A leucine sits on a loop beside an exposed β-strand in molybdenum cofactor biosynthesis protein B from an Acidobacteriota bacterium, placing a greasy side chain next to a row of backbone hydrogen-bonding groups. This is the site for a 65-residue minibinder and its mutants. Every structure and binding effect here comes from computation, not measurement.

Target sequence: MTKRKLADSAAEHKAHADIRARVGIITLSSSRTLASDRSGDVIQELLESRGHEVTARKVLPDDRRRLRAAVRALVRNGKIQAIITTGGTGLAPSDVTIEAVRDMLDKELPGFNALFMFLSYPQVKSAAMLSRALAGSVGGKILFCLPGSPRACRLAMESIILPELGHALSMIGSR

Starting binder: SKRQLRNARKAIRELAKTDPVVEHYRHNGYFVFVTESGEKYKMKLDGKKIEKVTAAERFDFGSVD

In silico complex, binder last:
Amino acid sequence: MTKRKLADSAAEHKAHADIRARVGIITLSSSRTLASDRSGDVIQELLESRGHEVTARKVLPDDRRRLRAAVRALVRNGKIQAIITTGGTGLAPSDVTIEAVRDMLDKELPGFNALFMFLSYPQVKSAAMLSRALAGSVGGKILFCLPGSPRACRLAMESIILPELGHALSMIGSR
Amino acid sequence: SKRQLRNARKAIRELAKTDPVVEHYRHNGYFVFVTESGEKYKMKLDGKKIEKVTAAERFDFGSVD
Repeated sequence: MTKRKLADSAAEHKAHADIRARVGIITLSSSRTLASDRSGDVIQELLESRGHEVTARKVLPDDRRRLRAAVRALVRNGKIQAIITTGGTGLAPSDVTIEAVRDMLDKELPGFNALFMFLSYPQVKSAAMLSRALAGSVGGKILFCLPGSPRACRLAMESIILPELGHALSMIGSR
Repeated sequence: SKRQLRNARKAIRELAKTDPVVEHYRHNGYFVFVTESGEKYKMKLDGKKIEKVTAAERFDFGSVD
């Protein structure tokens, strides 16, 4: 790779890092409202600290049909480029997030869950395997599904999502 | 801005005393809050006054649900 190609790639990566995204957040909880949604607050605060805008937030019960409807609504919203969910990713019968959205994805990013587990292991050791995460494209937008704890949300946002969000959006919008 | 977001969080806490907010979004220069009972409230992005969205206004303040 020539020096010019390396410089062009670095400039392209920096330009992607400056992309300001408009994001919708869905929290799955049967017991919380926006006033008590700490994980949604963590996600929003971290997005805003990087210059992104949280255009919409919604708290839903752990319900497959309501989650799919809310995701479709955000996908149809022309002002939103990214969707982040938190909650519903464990092993309880009520944990429906992954099953609800996986077949909606155009392209899945299995590396997201792999990175999340790798980064989670030092924090929670073997307990990392008891939660699930998912990422993929859907209708021209990027979707991330995170576990419900504020710790898990902070880890995923700081270490994976925020560093790569602009690049992922650029790839989805390319021809 | 940080001031606008602080005002929105305050509005959510005030509404939570009677009809908890489960959704908010930005629309036409307003924060819109949707409560558990299905009521909608609005607050100008640069203001603090919470107003109920009237039946006549609901079409203009719609969001996909």

The binder's first strand pairs with the target's strand: binder V22, H24 and R26 make backbone hydrogen bonds with target V59, R57 and T55, respectively. The loop leucine, target L34, touches binder I12, V21 and H24. Each mutant is made from, and compared with, the best design so far, called the parent sequence.

## Mutant 1: position 24

What does H24→W do in the middle of the binder's pairing strand?

Prediction: The mutation is computed to be highly favorable. Histidine rests against target L34 and R57. Tryptophan keeps both contacts and the backbone bond to R57, and also reaches V54, T55 and A56. Its larger ring probably helps by covering more surface between the target's loop and strand. Binder V64 also picks up target N77. W24 enters the parent sequence.

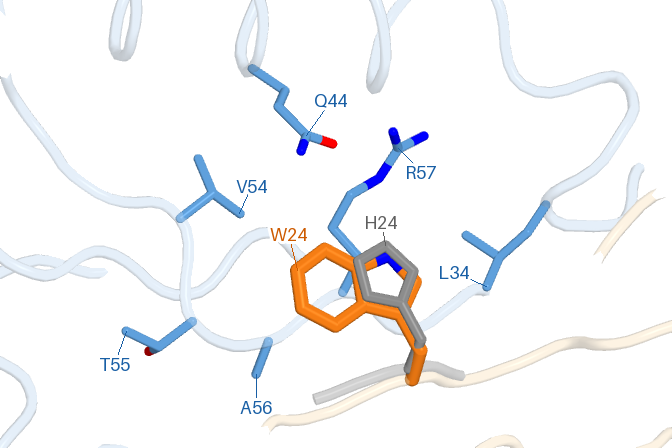
H24→W, with the old side chain gray, the new one orange, and target L34, Q44 and V54 through R57 blue. Dashes in these pictures mark polar contacts in a single prediction; the description keeps to bonds found in a majority of the models.

## Mutant 2: positions 20 and 25

How does P20→L/Y25→L fare, with one leucine just before the pairing strand and another within it?

Prediction: This mutant is expected to be a much weaker binder. The leucines still touch target T33 and A56, respectively, but binder V22 loses T33, and W24 and V64 both lose A56. Giving up a rigid proline or a flat aromatic ring may change how the strand sits, though either could be responsible. The parent sequence stays.

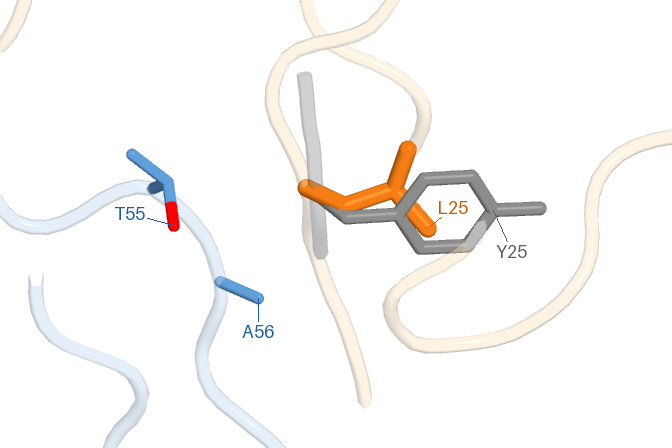
Y25→L beside target T55 and A56.

## Mutant 3: positions 24 and 25

What follows from W24→L/Y25→F, at neighboring strand positions?

Prediction: The pair is predicted to be severely deleterious and is dropped. L24 holds the backbone bond to target R57 but none of tryptophan's packing. F25 meets target A56 as tyrosine does, while binder V64 loses its packing against A56 and N77. The missing indole ring is the likelier cause, although this mutant does not separate the two mutations.

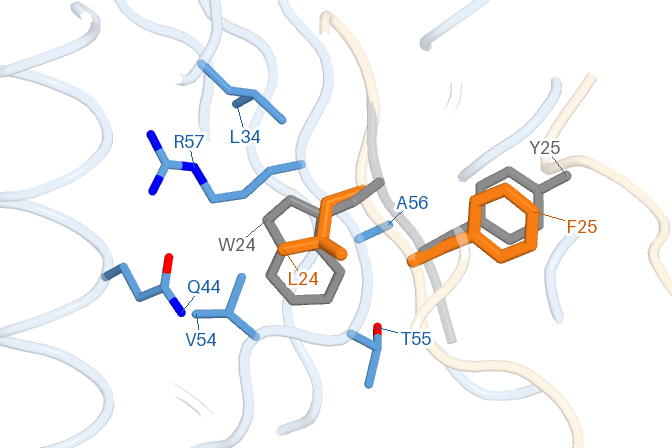
W24→L/Y25→F with target L34, Q44 and V54 through R57.

## Mutant 4: position 64

What happens when V64→E adds a charge to the binder's tail?

Prediction: The change is predicted to be neutral. Valine lies against target A56 and N77, and its backbone hydrogen bonds to N77. Glutamate finds no lasting partner, so these tail contacts seem to contribute little. The parent sequence keeps V64.

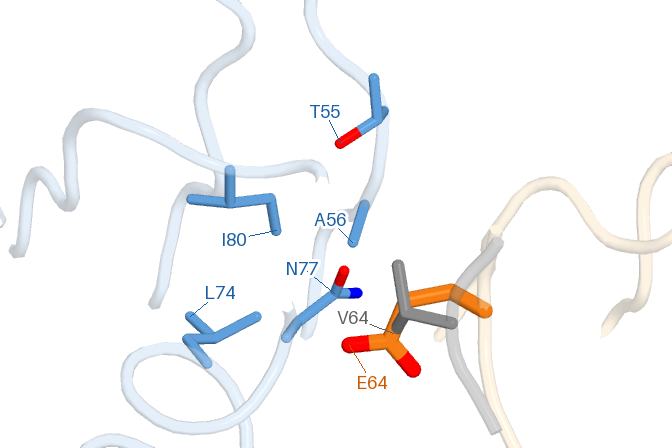
V64→E near target T55, A56, L74, N77 and I80.

## Mutant 5: positions 5, 12 and 65

How does the binder respond to L5→K/I12→K/D65→M, in its first helix and at its tip?

Prediction: The combination is computed to be highly unfavorable. In the parent sequence, L5 leans on target E48, I12 covers L34 and A35, and D65 grazes N77 and K79. The mutant cannot be placed reliably, so its contacts are unknown. A lysine facing the nonpolar L34 and A35 is one plausible problem. None of the mutations is kept.

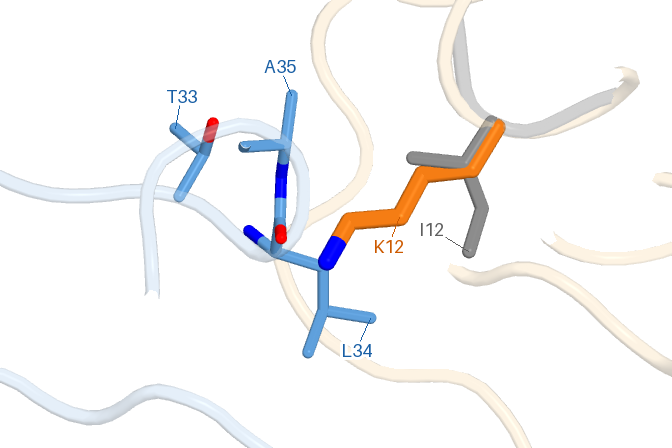
I12→K, overlaid on the parent's pose, with target T33, L34 and A35.

## Mutant 6: positions 22, 23 and 26

What is the effect of V22→A/E23→D/R26→K, which trims strand side chains while preserving their charges?

Prediction: These mutations are predicted to be very damaging and are left behind. A22 keeps its backbone bond to target V59 but loses T33. D23 and K26 retain the salt bridges to target K58 and E53, though K26 no longer packs against E53. Nearby, binder P20 leaves T33, and V21 trades its backbone bond with L34 for packing. Conservative swaps may together loosen the hold on the target's loop.

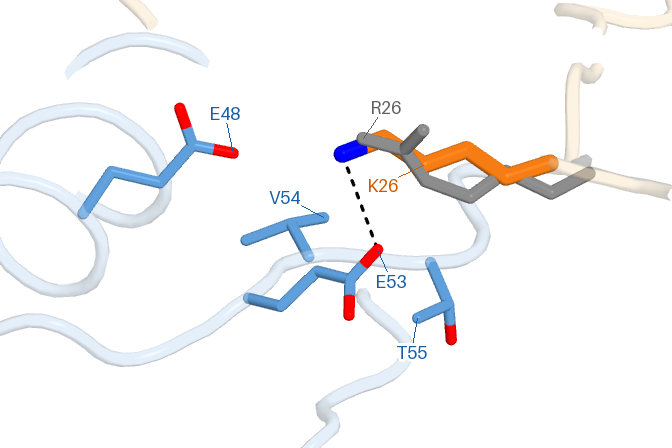
R26→K with target E48, E53, V54 and T55.

## Mutant 7: positions 16 and 65

What comes of A16→M/D65→Y, which enlarges a helix residue and the terminal residue?

Prediction: A far weaker binder is expected, so the parent sequence stands. A16 only brushes target A35, and D65 is similarly loose against N77 and K79. Methionine might crowd the target's loop, but with no dependable model of the bound mutant, contacts cannot settle the cause.

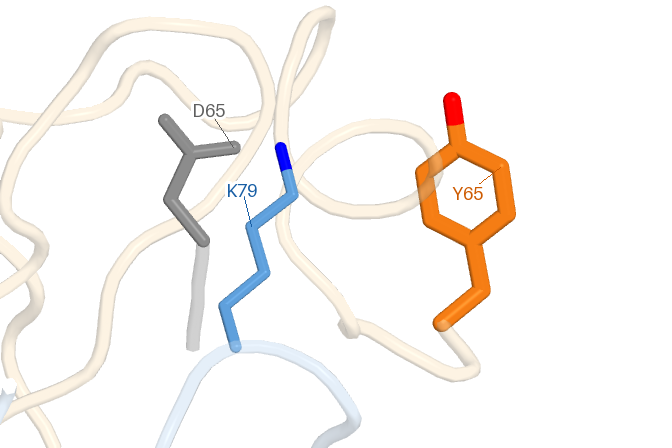
D65→Y, overlaid on the parent's pose, near target K79.

## Mutant 8: positions 12, 23 and 65

How does I12→N/E23→L/D65→E play out across helix, strand and tail?

Prediction: The set is predicted to be strongly deleterious and is not carried forward. N12 keeps target A35 but loses L34. L23 still lies against target K58, without a charge to form the salt bridge, and binder W24 loses T55 and A56. E65 gains contact with target A73 and a salt bridge to R76, which apparently cannot offset losses nearer the center.

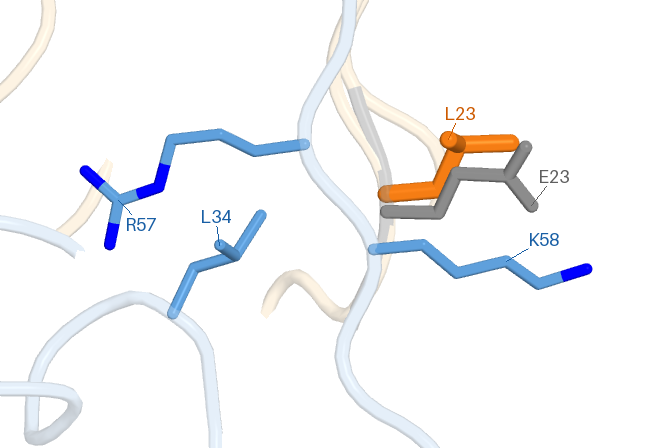
E23→L with target L34, R57 and K58.

## Mutant 9: positions 5, 22 and 64

What if L5→K/V22→H/V64→L replaces nonpolar residues in the helix, strand and tail?

Prediction: The result is computed to be very unfavorable. K5 turns a packing contact with target E48 into a salt bridge, and binder D65 gains one with K58. However, H22 loses target T33, keeping just its backbone bond to V59, and L64 lets go of A56 and N77. Valine's branched shape may suit strand position 22, though that mutation is not isolated. The parent sequence is unchanged.

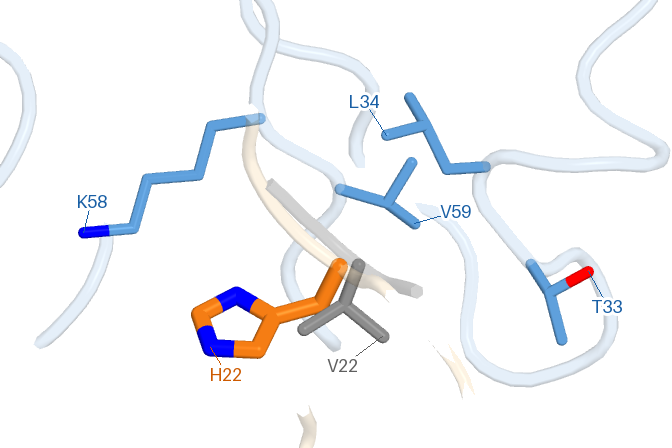
V22→H among target T33, L34, K58 and V59.

## Mutant 10: positions 9 and 36

What does R9→P/E36→K do in the first helix and a binder loop?

Prediction: This pair is predicted to be severely damaging and is discarded. In the parent sequence, R9 forms a salt bridge with target E45, and E36 skims T33. No trustworthy bound arrangement emerges for the mutant. Proline removes the charge and lacks the backbone NH that a helix uses, making it a reasonable suspect, but the charge reversal may also matter.

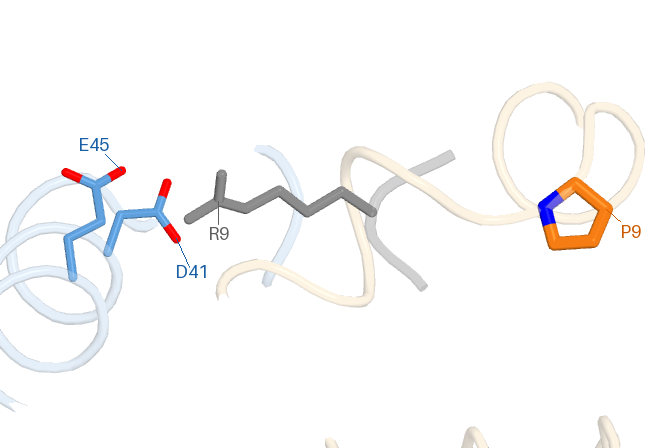
R9→P, overlaid on the parent's pose, with target D41 and E45.

## Mutant 11: positions 8 and 40

How does A8→L/K40→R fare, in the first helix and third strand?

Prediction: Together the mutations are predicted to be highly beneficial. Neither original residue holds a steady contact. L8 just reaches target Q44, and R40 has no lasting partner. Elsewhere, binder R9 gains packing and a hydrogen bond to the backbone of target D41, and V21 settles against L34, while L5 and V64 lose packing on E48 and N77. Leucine may reseat the helix, but the direct contacts explain little. Both mutations join the parent sequence.

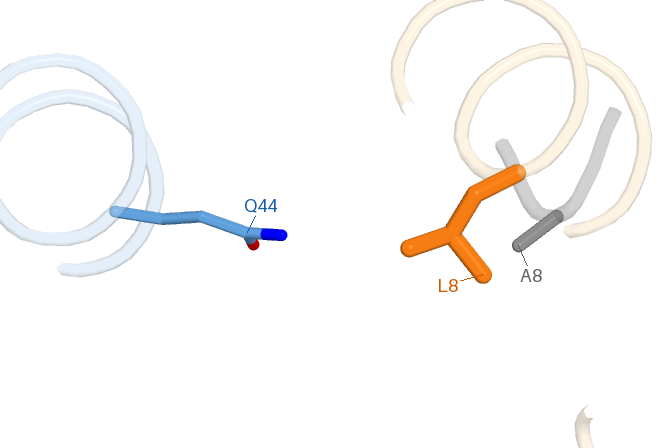
A8→L beside target Q44.

## Mutant 12: position 26

What happens when R26→V puts a small branched residue on the pairing strand?

Prediction: Valine is predicted to be tolerated, with no clear gain. Arginine's salt bridge to target E53 and hydrogen bond to the V54 backbone disappear, while packing and backbone pairing with T55 remain. Exposed salt bridges often add little, and valine's preference for strands may cover the loss. The parent sequence is unchanged.

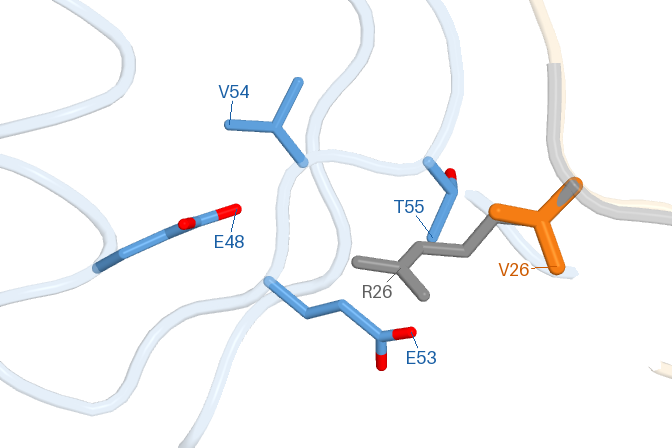
R26→V with target E48, E53, V54 and T55.

## Mutant 13: position 10

What is the effect of K10→A in the first helix?

Prediction: The mutation is predicted to be neutral and is not adopted. Neither residue engages the target consistently, and both suit a helix, which probably explains the indifference.

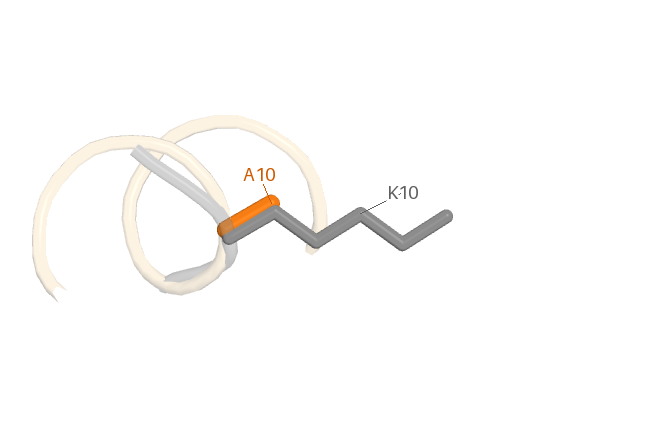
K10→A, with no target residue close enough to draw.

## Mutant 14: positions 26, 27 and 59

What follows from R26→V/H27→K/F59→K, in the pairing strand and second helix?

Prediction: This mutant is expected to be a stronger binder. V26 again keeps target T55 and gives up E53. Positions 27 and 59 have no steady target contact before or after. Binder V64 gains a backbone hydrogen bond to target N77, while R9 loses its bond to D41. Since R26→V alone changes little, the benefit seems to need one or both lysines, perhaps through overall charge or the binder's own fold. All three mutations pass into the parent sequence.

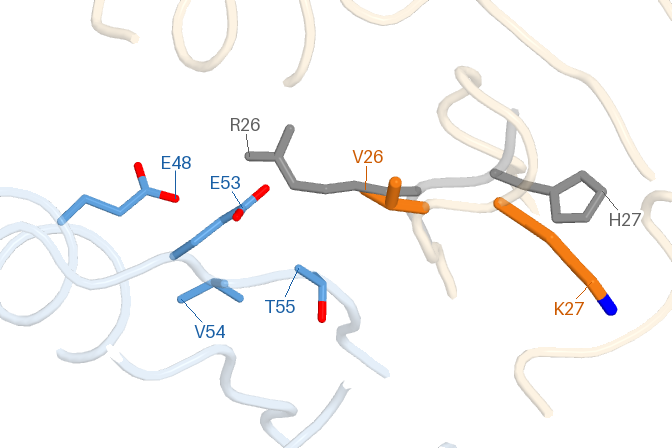
R26→V/H27→K with target E48, E53, V54 and T55.

## Mutant 15: position 36

How does the binder respond when E36→D shortens an acidic loop residue?

Prediction: The swap is computed to be neutral. Glutamate makes only glancing contact with target T33 and aspartate makes none that lasts, so there is presumably little to lose. E36 stays.

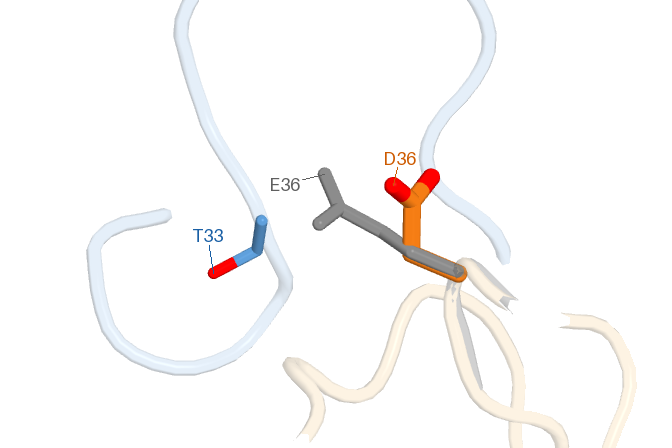
E36→D near target T33.

## Mutant 16: position 25

What does Y25→W do by enlarging a ring on the pairing strand?

Prediction: Tryptophan is predicted to be tolerated, without an advantage. Either ring rests on target A56. Binder E36 gains T33 and W24 loses L34, with little net effect. The larger ring finds no additional partner, and Y25 is retained.

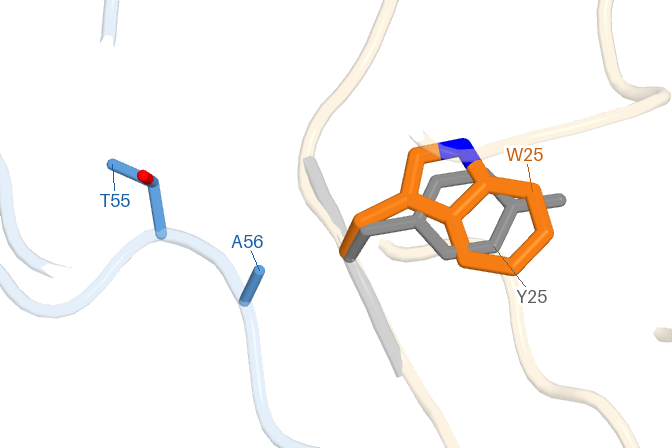
Y25→W beside target T55 and A56.

## Mutant 17: position 25 again

What happens when Y25→F removes the tyrosine hydroxyl?

Prediction: This mutation is predicted to be neutral, and the parent sequence keeps Y25. Phenylalanine preserves the contact with target A56, suggesting that the hydroxyl is dispensable. Although the background differs, this also points to W24→L as the main liability in mutant 3.

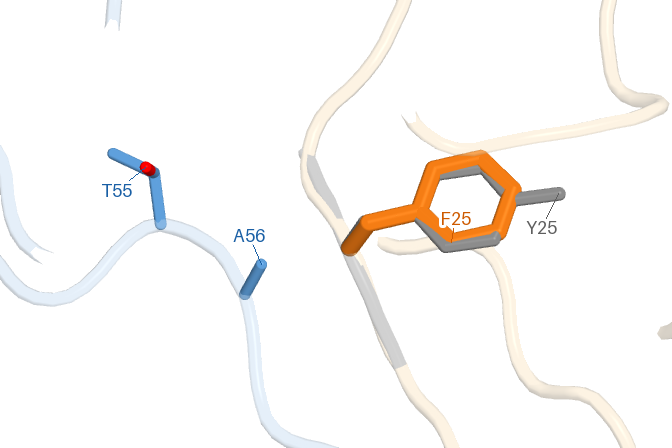
Y25→F beside target T55 and A56.

## What the target wants

The best design carries A8→L/H24→W/R26→V/H27→K/K40→R/F59→K. It is expected to be a much stronger binder than the start, and its interface is modelled with confidence.

Final sequence: SKRQLRNLRKAIRELAKTDPVVEWYVKNGYFVFVTESGERYKMKLDGKKIEKVTAAERKDFGSVD

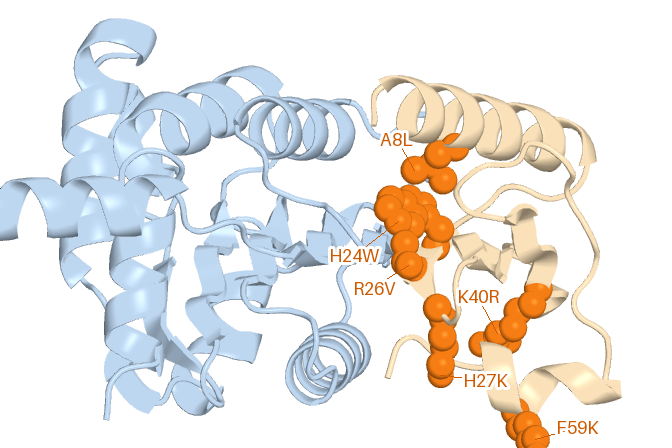
The whole final complex, with the target pale blue, the binder pale orange and side chains that differ from the start as orange spheres.

The predictions favor a binder that extends the target's sheet, pairing binder positions 22, 24 and 26 with the backbone of target V59, R57 and T55. The clearest side-chain preference is tryptophan at 24, spanning target L34 and V54 through R57. At binder position 25, tyrosine, phenylalanine and tryptophan all serve against target A56. At 26, valine suffices without a salt bridge.

Other preferences rest on combined mutations and are less certain. The favored designs keep nonpolar I12, P20 and V21 against the target's T33–A35 loop, valine at 22, and glutamate at 23 facing target K58. L8 with R40, and K27 with K59 alongside V26, are favored as groups, though their direct contacts do not show why. Binder positions 10, 36 and 64 each accept the single mutation tried.

The predictions argue against shrinking W24 and, more tentatively, against polar residues at 12, proline within the first helix, or trimming several strand side chains at once. New salt bridges at the rim do not rescue the mutants that also lose contacts with the target's loop.